An isoleucine on a loop of this target, an HNH domain endonuclease from Druskaviridae, offers a greasy foothold among mostly polar neighbors. The binder is a nanobody, numbered sequentially like the target. All structures and outcomes here are computed, so every shift in binding is a prediction rather than a measurement.

Target: MGYERRDYGETWQEKREEALERDNYECRICGKGQSIVEPLHVHHVVKVKKFDDPDNAHTRDNLITLCKTHHRLVETGRIECPDPEAIDEVDVDDVLDY

Starting nanobody: QVQLQESGGGLVQAGGSLRLSCAGSGRIFRHAALAWFRQAPGKEREFVSSISWRGRYIVYRDSVKGRFTIARDNAANAVYLQMNSLKPEDTAVYYCAAQSPVTLNIYWGQGTQVTVSS

This is the structural model for those sequences.
């Protein structure tokens, strides 16, 4: 279920959480939230293996939250990955809650 | 130690209704996806419905769509399943589940029995 933490260094869980919080726990392309049957991905724009120290891969400009569908489309090059730091902040008080 | 607790199960005639509730700690429910699963005797546990943290993404198993409604109350740290037009094939133990978006760990309740008689 997620990535092996040793391959991603010591800060990955913290940086994953920071990216999710920035992205309002929703896909940055379609707004889908987490479901147990379709978890969210925090995608590295530049892959972790391109860094000598994997902890250097987890910067705000390199992490973006995507649903499974859009994660696959970005990874296959079918759509362009949005700029992680180009955010219009959404007022969370406008979200309806059941 | 019980981290999620279901309630509201029971015996009901076909065509009837039940409302299931699940309470948990704020730590478990914080930002979590919440879901209901069910398991009938001799069958694998199967997905029923889920709801995202903000309540904007809801999924239903096809066989319950239009009859069951999931809702969450983040202030009360609770999730609900309103079950209408119940059928004998809905008979199962119903489980509440919460999945952390950070760790992807899933926490399960102990289950509540729903029995639908014809």

That isoleucine is Ile36, and the nanobody's Ala35, Phe37, Gln99 and Ile106 gather around it. The site also includes the target's Tyr25 and a helical patch from Gln13 to Glu21. Each step modifies the parent, the best design so far.

The first step is S52R+W53F+R56E, in CDR2. Ser52 rests on the target's Gly33, Trp53 grazes its Asp97, and Arg56 forms a salt bridge with its Glu26. The variant ranks far worse and has no reliable pose. Arginine may crowd Gly33, while Glu56 would face a like charge.

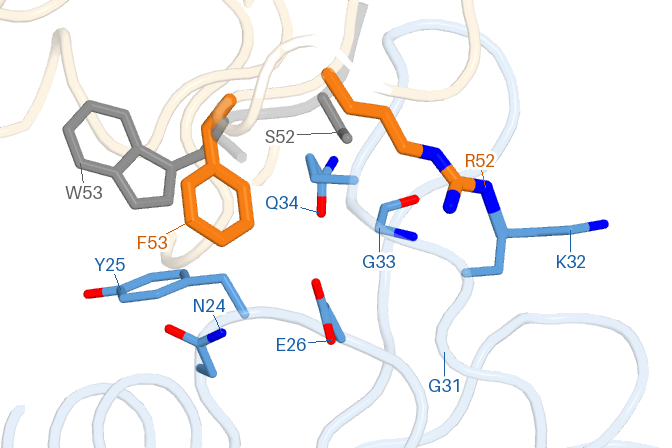
S52R and W53F near the target's Tyr25 and Gly33, with old side chains gray, new ones orange and target residues blue. Dashes in these pictures mark polar contacts in a single prediction; the description keeps to bonds found in a majority of the models.

A35W+A97D+V102E replaces two alanines near the target's Ile36, plus the CDR3 valine that touches its Gln13, Arg16 and Glu17. This is predicted to be very harmful, leaving the placement uncertain. Bulk or charge beside Ile36 could be responsible, as could an acid beside Glu17.

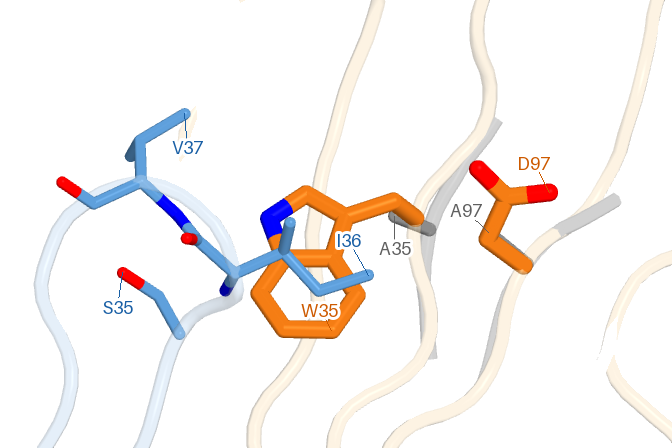
A35W and A97D overlaid on the parent's pose, by the target's Ile36.

Next comes S50G+Y57S+P101M. In CDR2, Ser50 brushes the target's Ser35, while Tyr57 covers its Lys32, Gly33 and Ser35 and hydrogen-bonds to Glu38. CDR3's Pro101 lies on the target's Tyr25 and makes a backbone bond to Arg16. The modelled interaction gets much weaker, with no dependable pose. Losing proline's rigidity is one possible cause.

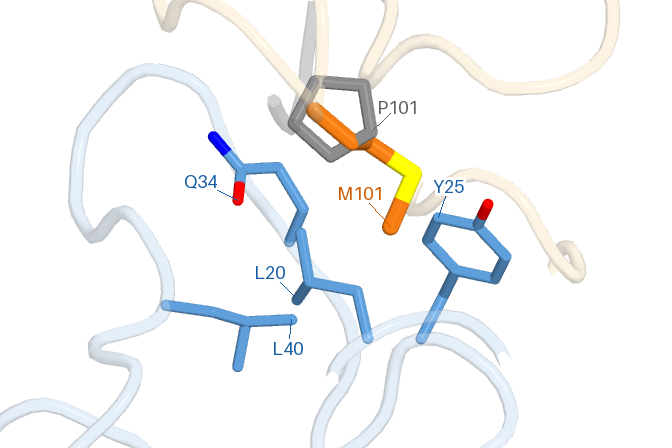
P101M overlaid on the parent's pose, near the target's Leu20 and Tyr25.

S50P+G55Q+L104K alters peripheral residues: Ser50 again, Gly55 with no lasting contact, and CDR3's Leu104, which skims the target's Arg16, Gln34 and Pro39. By the score it is far inferior, and its pose is unresolved. Adding proline or removing glycine may strain the nanobody's own backbone.

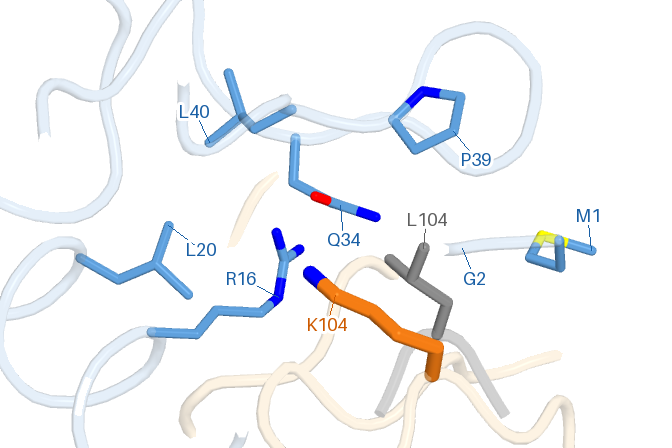
L104K overlaid on the parent's pose, near the target's Arg16 and Pro39.

Y57T alone removes the ring lying across the target's Lys32, Gly33 and Ser35, along with its bond to Glu38. It ranks better and becomes the parent. Thr57 still touches Lys32 and Gly33 and now hydrogen-bonds to the Gly33 backbone, while the nanobody's Gln99 adds a backbone bond to the target's Gln34. A short polar side chain probably lets the loops sit closer.

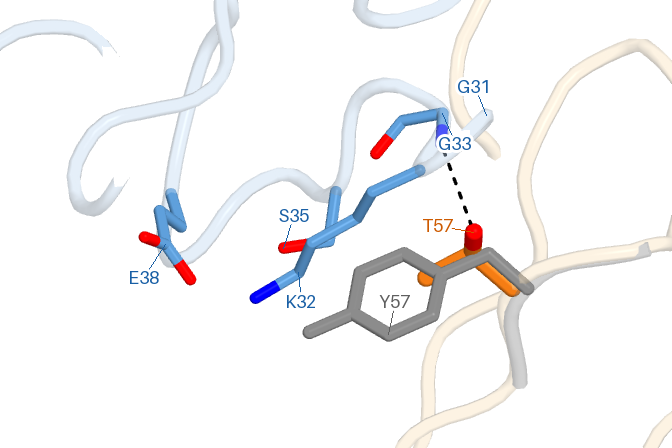
Y57T beside the target's Lys32, Gly33 and Ser35.

In R30Y+R54N+S100D, CDR1's Arg30 has no regular partner, CDR2's Arg54 bonds to the target's Asn24 and leans on Glu26, and CDR3's Ser100 grazes its Gln34. The combination is predicted to be helpful and is carried forward. Asn54 bonds to Glu26 and the nanobody's Trp53 to the Asn24 backbone, though its His31 and Gln99 lose bonds to the target's Tyr25 and Gln34. Tyr30 and Asp100 add no contacts, so CDR2 may be settling better, but no change is isolated.

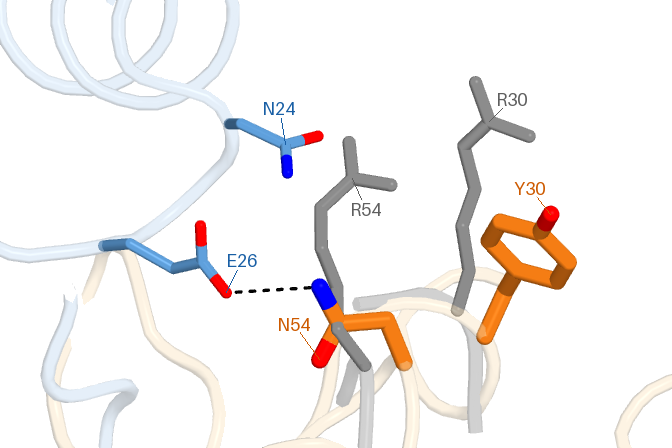
R54N and R30Y, with the target's Asn24 and Glu26.

R56K+P101Y+L104F swaps the arginine paired with the target's Glu26, the proline on its Tyr25 and the leucine now touching its Pro39. The result ranks much worse, without a trustworthy pose. Lysine preserves the charge, so the two new rings seem likelier culprits.

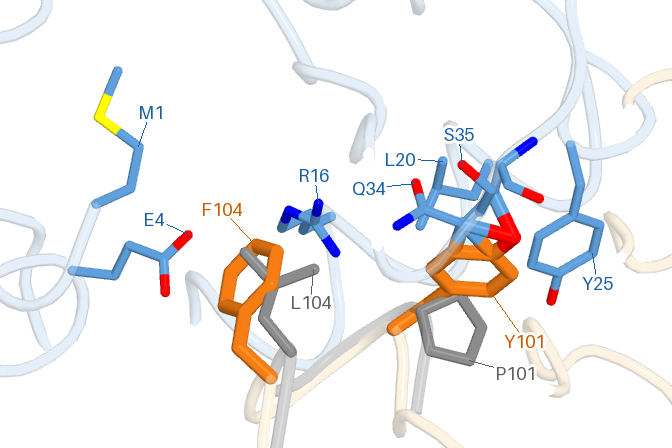
P101Y and L104F near the target's Arg16, Tyr25 and Gln34.

H31I replaces the CDR1 histidine resting against the target's Tyr25. The modelled interaction weakens sharply. Ile31 touches the same tyrosine, so the contacts leave the drop unexplained.

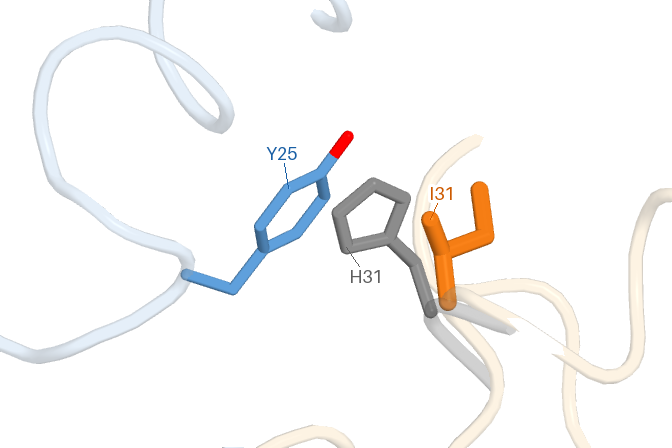
H31I beside the target's Tyr25.

Then comes W53Y+A97G+V102P. Trp53 lies on the target's Tyr25 and bonds to its Asn24 backbone, Ala97 skims its Ile36, and Val102 makes a backbone bond to its Arg16. This step is far inferior by the score, with no settled pose. Proline lacks a backbone NH and could distort CDR3, although the other changes may contribute.

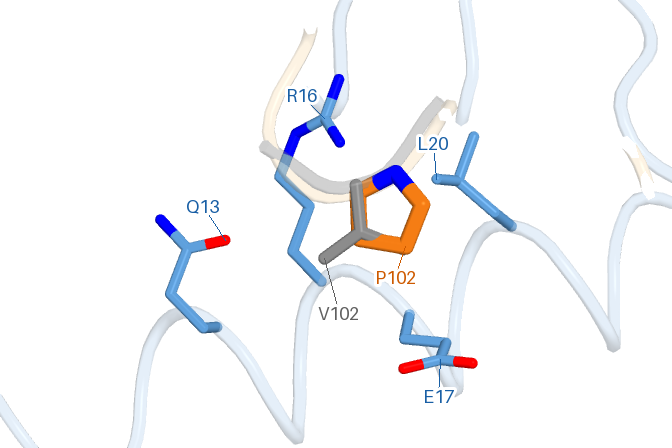
V102P near the target's Gln13, Arg16 and Glu17.

P101K changes only the proline that meets the target's Tyr25 and Arg16. It is predicted to be severely harmful, and no convincing pose emerges. Methionine and tyrosine here accompanied similar results, suggesting that the compact ring holds CDR3 in shape.

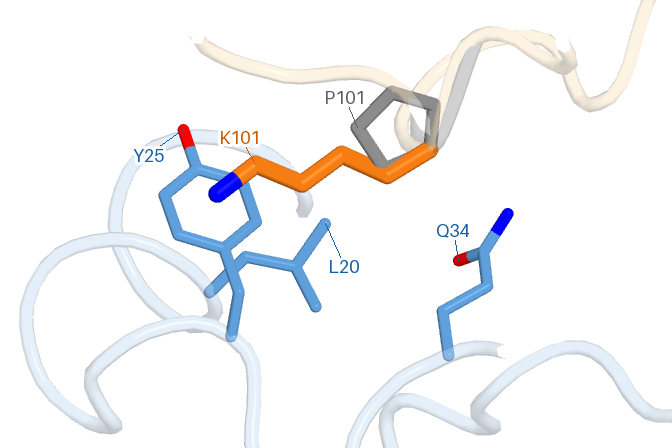
P101K overlaid on the parent's pose, near the target's Leu20, Tyr25 and Gln34.

With S50D+T57N+A98V, the outgoing Ser50 touches the target's Ser35, Thr57 bonds to its Gly33 backbone, and CDR3's Ala98 brushes its Ile36. The modelled interaction gets stronger, making this the parent. Asp50 hydrogen-bonds to Ser35 and the Ile36 backbone, Asn57 keeps the Gly33 bond and touches Lys32, and Val98 has no steady contact.

The nanobody's Trp53 and Asn54 now bond to the target backbone at Tyr25 and Gly31, respectively. This network plausibly outweighs losing Arg56's salt bridge and Ala35's contact with the target's Ile36, though the three changes share the credit.

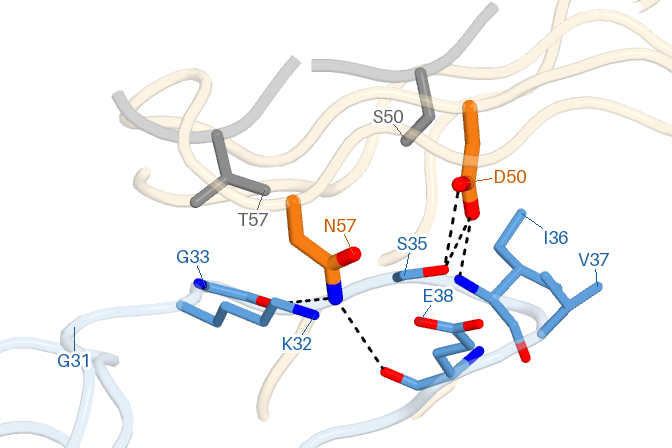
T57N and S50D along the target's Gly31 to Glu38.

S52G strips the side chain resting on the target's Gly33. The design ranks far worse. Gly52 only grazes the target's Gln34, and despite gains near its Ile36 and Val37, the nanobody's Arg56 lets go of Cys30 and Gly31, and its Val59 of Glu38. Serine likely steadies CDR2.

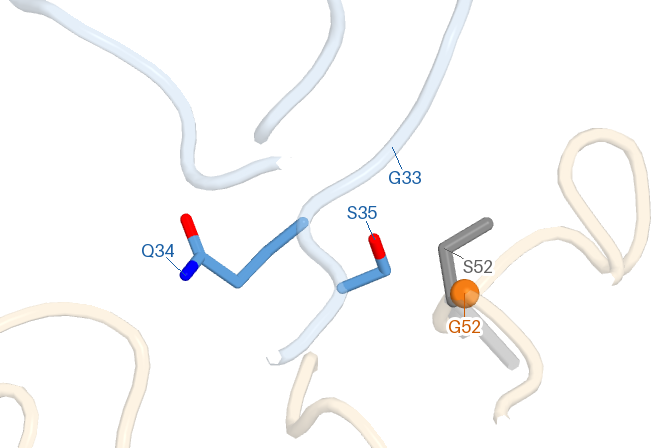
S52G beside the target's Gly33, Gln34 and Ser35.

W53Y+N57Y+Q99R replaces Trp53 at the target's Asn24 and Tyr25, Asn57 at its Lys32 and Gly33, and Gln99 at its Gln34 and Ile36. The prediction is a much weaker interaction. Arg99 spreads over Gln34, Ile36 and Pro39, but Tyr53 finds no partner, Tyr57 lacks the Gly33 bond, and the nanobody's Asp50, Asn54 and Arg56 lose bonds. Extra CDR3 contact apparently cannot make up for a loosened CDR2.

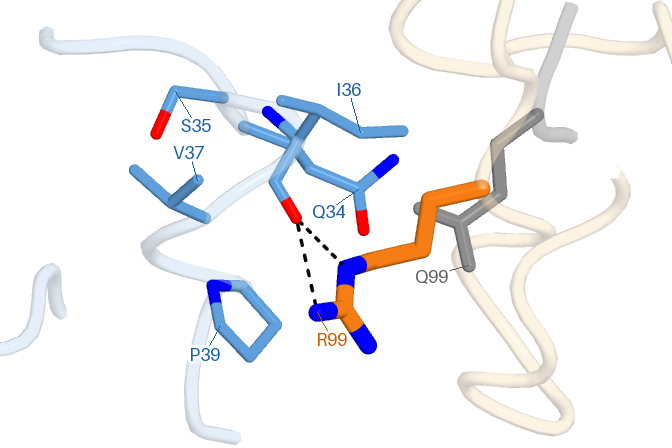
Q99R near the target's Gln34, Ile36 and Pro39.

The next step is Y30K+W53I+V59H. In this parent, Tyr30 bonds to the target's Glu21 and joins Trp53 at its Tyr25, while CDR2's Val59 touches its Val37 and Glu38. The variant is greatly inferior by the score. His59 bonds to Glu38, but Lys30 and Ile53 abandon the old contacts, and the nanobody's Ile106 leaves the target's Ile36. Losing both aromatic rings is a likely cost.

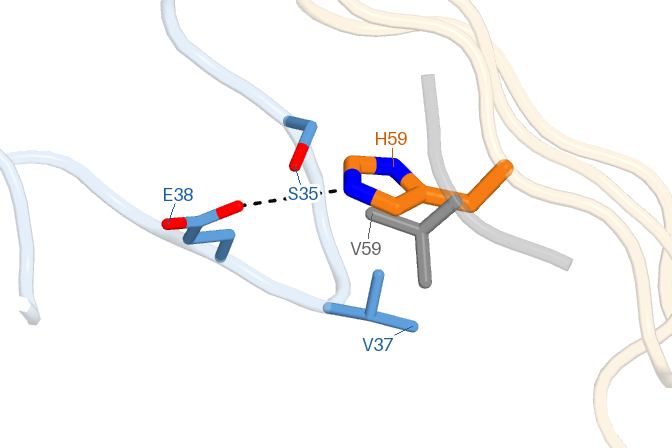
V59H near the target's Val37 and Glu38.

W53E+Q99H+L104N revisits Trp53 at the target's Asn24 and Tyr25, Gln99 at its Gln34 and Ile36, and Leu104, barely reaching its Arg16 and Gln34. It is predicted to do considerable harm. His99 preserves glutamine's contacts and Asn104 stays marginal, but Glu53 holds nothing, and the nanobody's Asn54 and Arg56 release the target's Gly31 and Cys30. Suspicion again falls on removing the tryptophan.

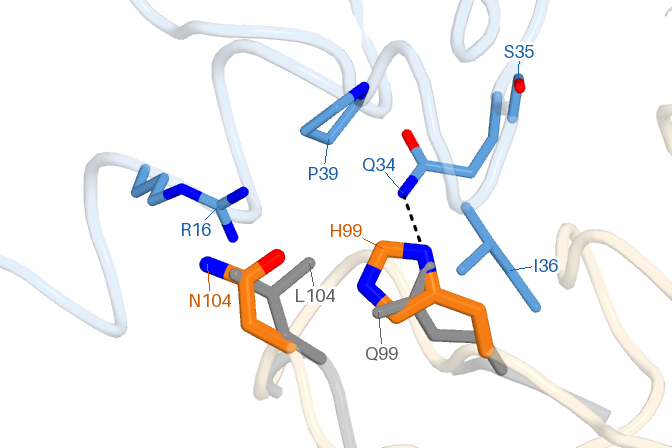
Q99H and L104N near the target's Arg16, Gln34 and Ile36.

D50E+V102T+L104R lengthens the acid bonded to the target's Ser35 and Ile36, makes the valine against its Glu17 polar, and charges the leucine near its Arg16. This ranks far worse, with no credible pose. Glutamate may overshoot its partners, or the two arginines may repel.

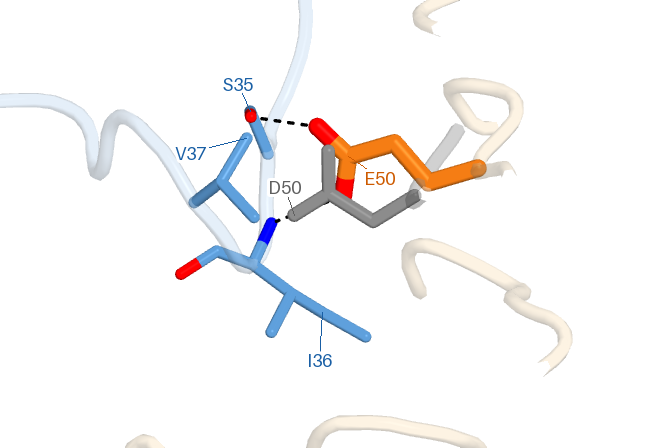
D50E beside the target's Ser35, Ile36 and Val37.

S52L enlarges the serine against the target's Gly33. Predicted binding weakens greatly, and the pose becomes uncertain. Together with the glycine and arginine variants, this suggests a space that needs a side chain but fits only a small one.

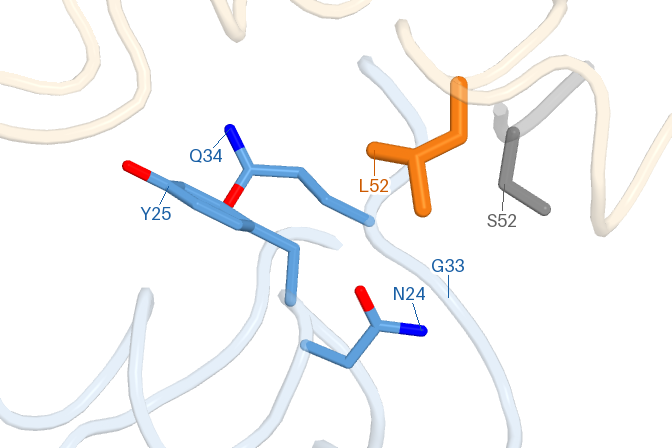
S52L near the target's Tyr25, Gly33 and Gln34.

D50S+N57Y+N105R restores two starting residues where Asp50 and Asn57 bond to the target's Ser35, Ile36 and Gly33, and replaces CDR3's unengaged Asn105. It is inferior by the score. Ser50 keeps only the bond to Ile36, Tyr57 packs without bonding, and Arg105 finds no partner. The nanobody's Arg56 regains its salt bridge, but Trp53 and Asn54 lose their bonds to the target backbone, which seem to matter more.

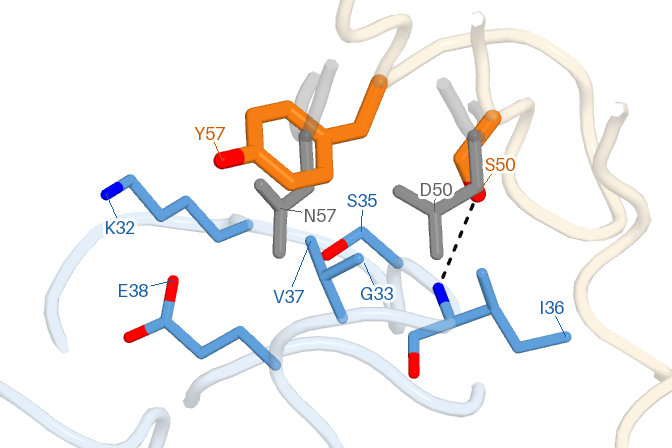
N57Y and D50S along the target's Lys32 to Glu38.

V102W puts a large ring in place of the valine meeting the target's Arg16 and Glu17. The design ranks worse. Trp102 keeps those contacts and adds bonds to the target's Gln13 and Tyr25, while the nanobody's Pro101 loses touch with Gln34. The bulk may displace CDR3.

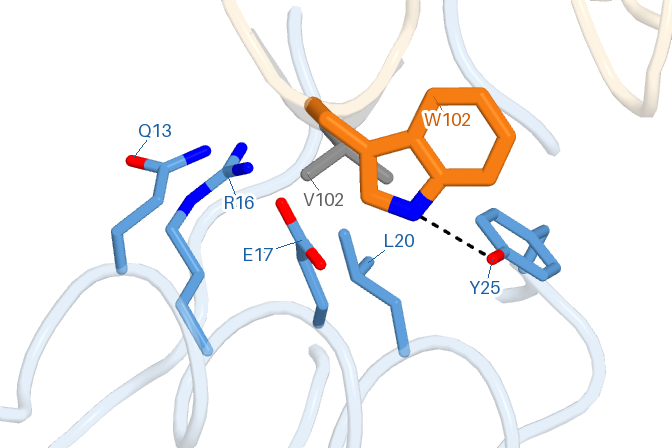
V102W near the target's Arg16, Glu17 and Tyr25.

The best design overall carries R30Y+S50D+R54N+Y57N+A98V+S100D. It ranks far better than the start and has a confidently modelled interface.

Final nanobody: QVQLQESGGGLVQAGGSLRLSCAGSGRIFYHAALAWFRQAPGKEREFVSDISWNGRNIVYRDSVKGRFTIARDNAANAVYLQMNSLKPEDTAVYYCAVQDPVTLNIYWGQGTQVTVSS

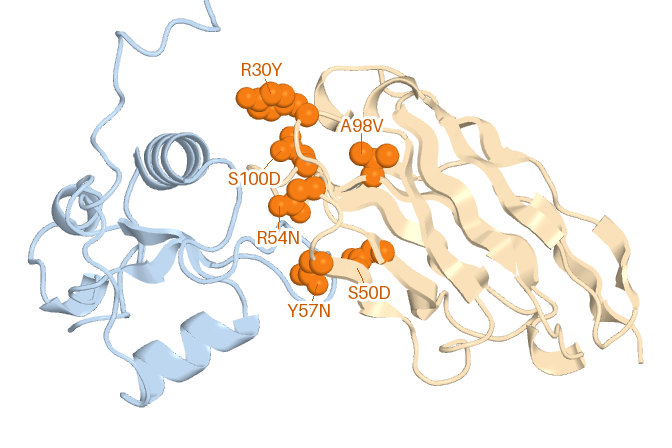
The final complex, with the target pale blue, the nanobody pale orange and side chains that differ from the start as orange spheres.

For this target, the predictions favor a CDR2 that hydrogen-bonds along the backbone from Cys30 to Ile36, using short polar Asp50, Asn54 and Asn57 alongside Arg56, with a small Ser52 against Gly33. Around the target's Tyr25, they favor the nanobody's Tyr30, His31, Trp53 and rigid Pro101, with a compact Val102 beside the helix. The nanobody's Phe37, Gln99 and Ile106 cover the target's Ile36, and its Phe47 and Val59 cover Val37, although none was tested alone.

The predictions argue against glycine or bulk at nanobody position 52, isoleucine at 31, large rings at 57 or 102, and replacing Pro101. Losing Trp53 also looks costly, though it always came with other changes. Added contacts appear to be a poor trade when they disturb the bonds to the target's backbone.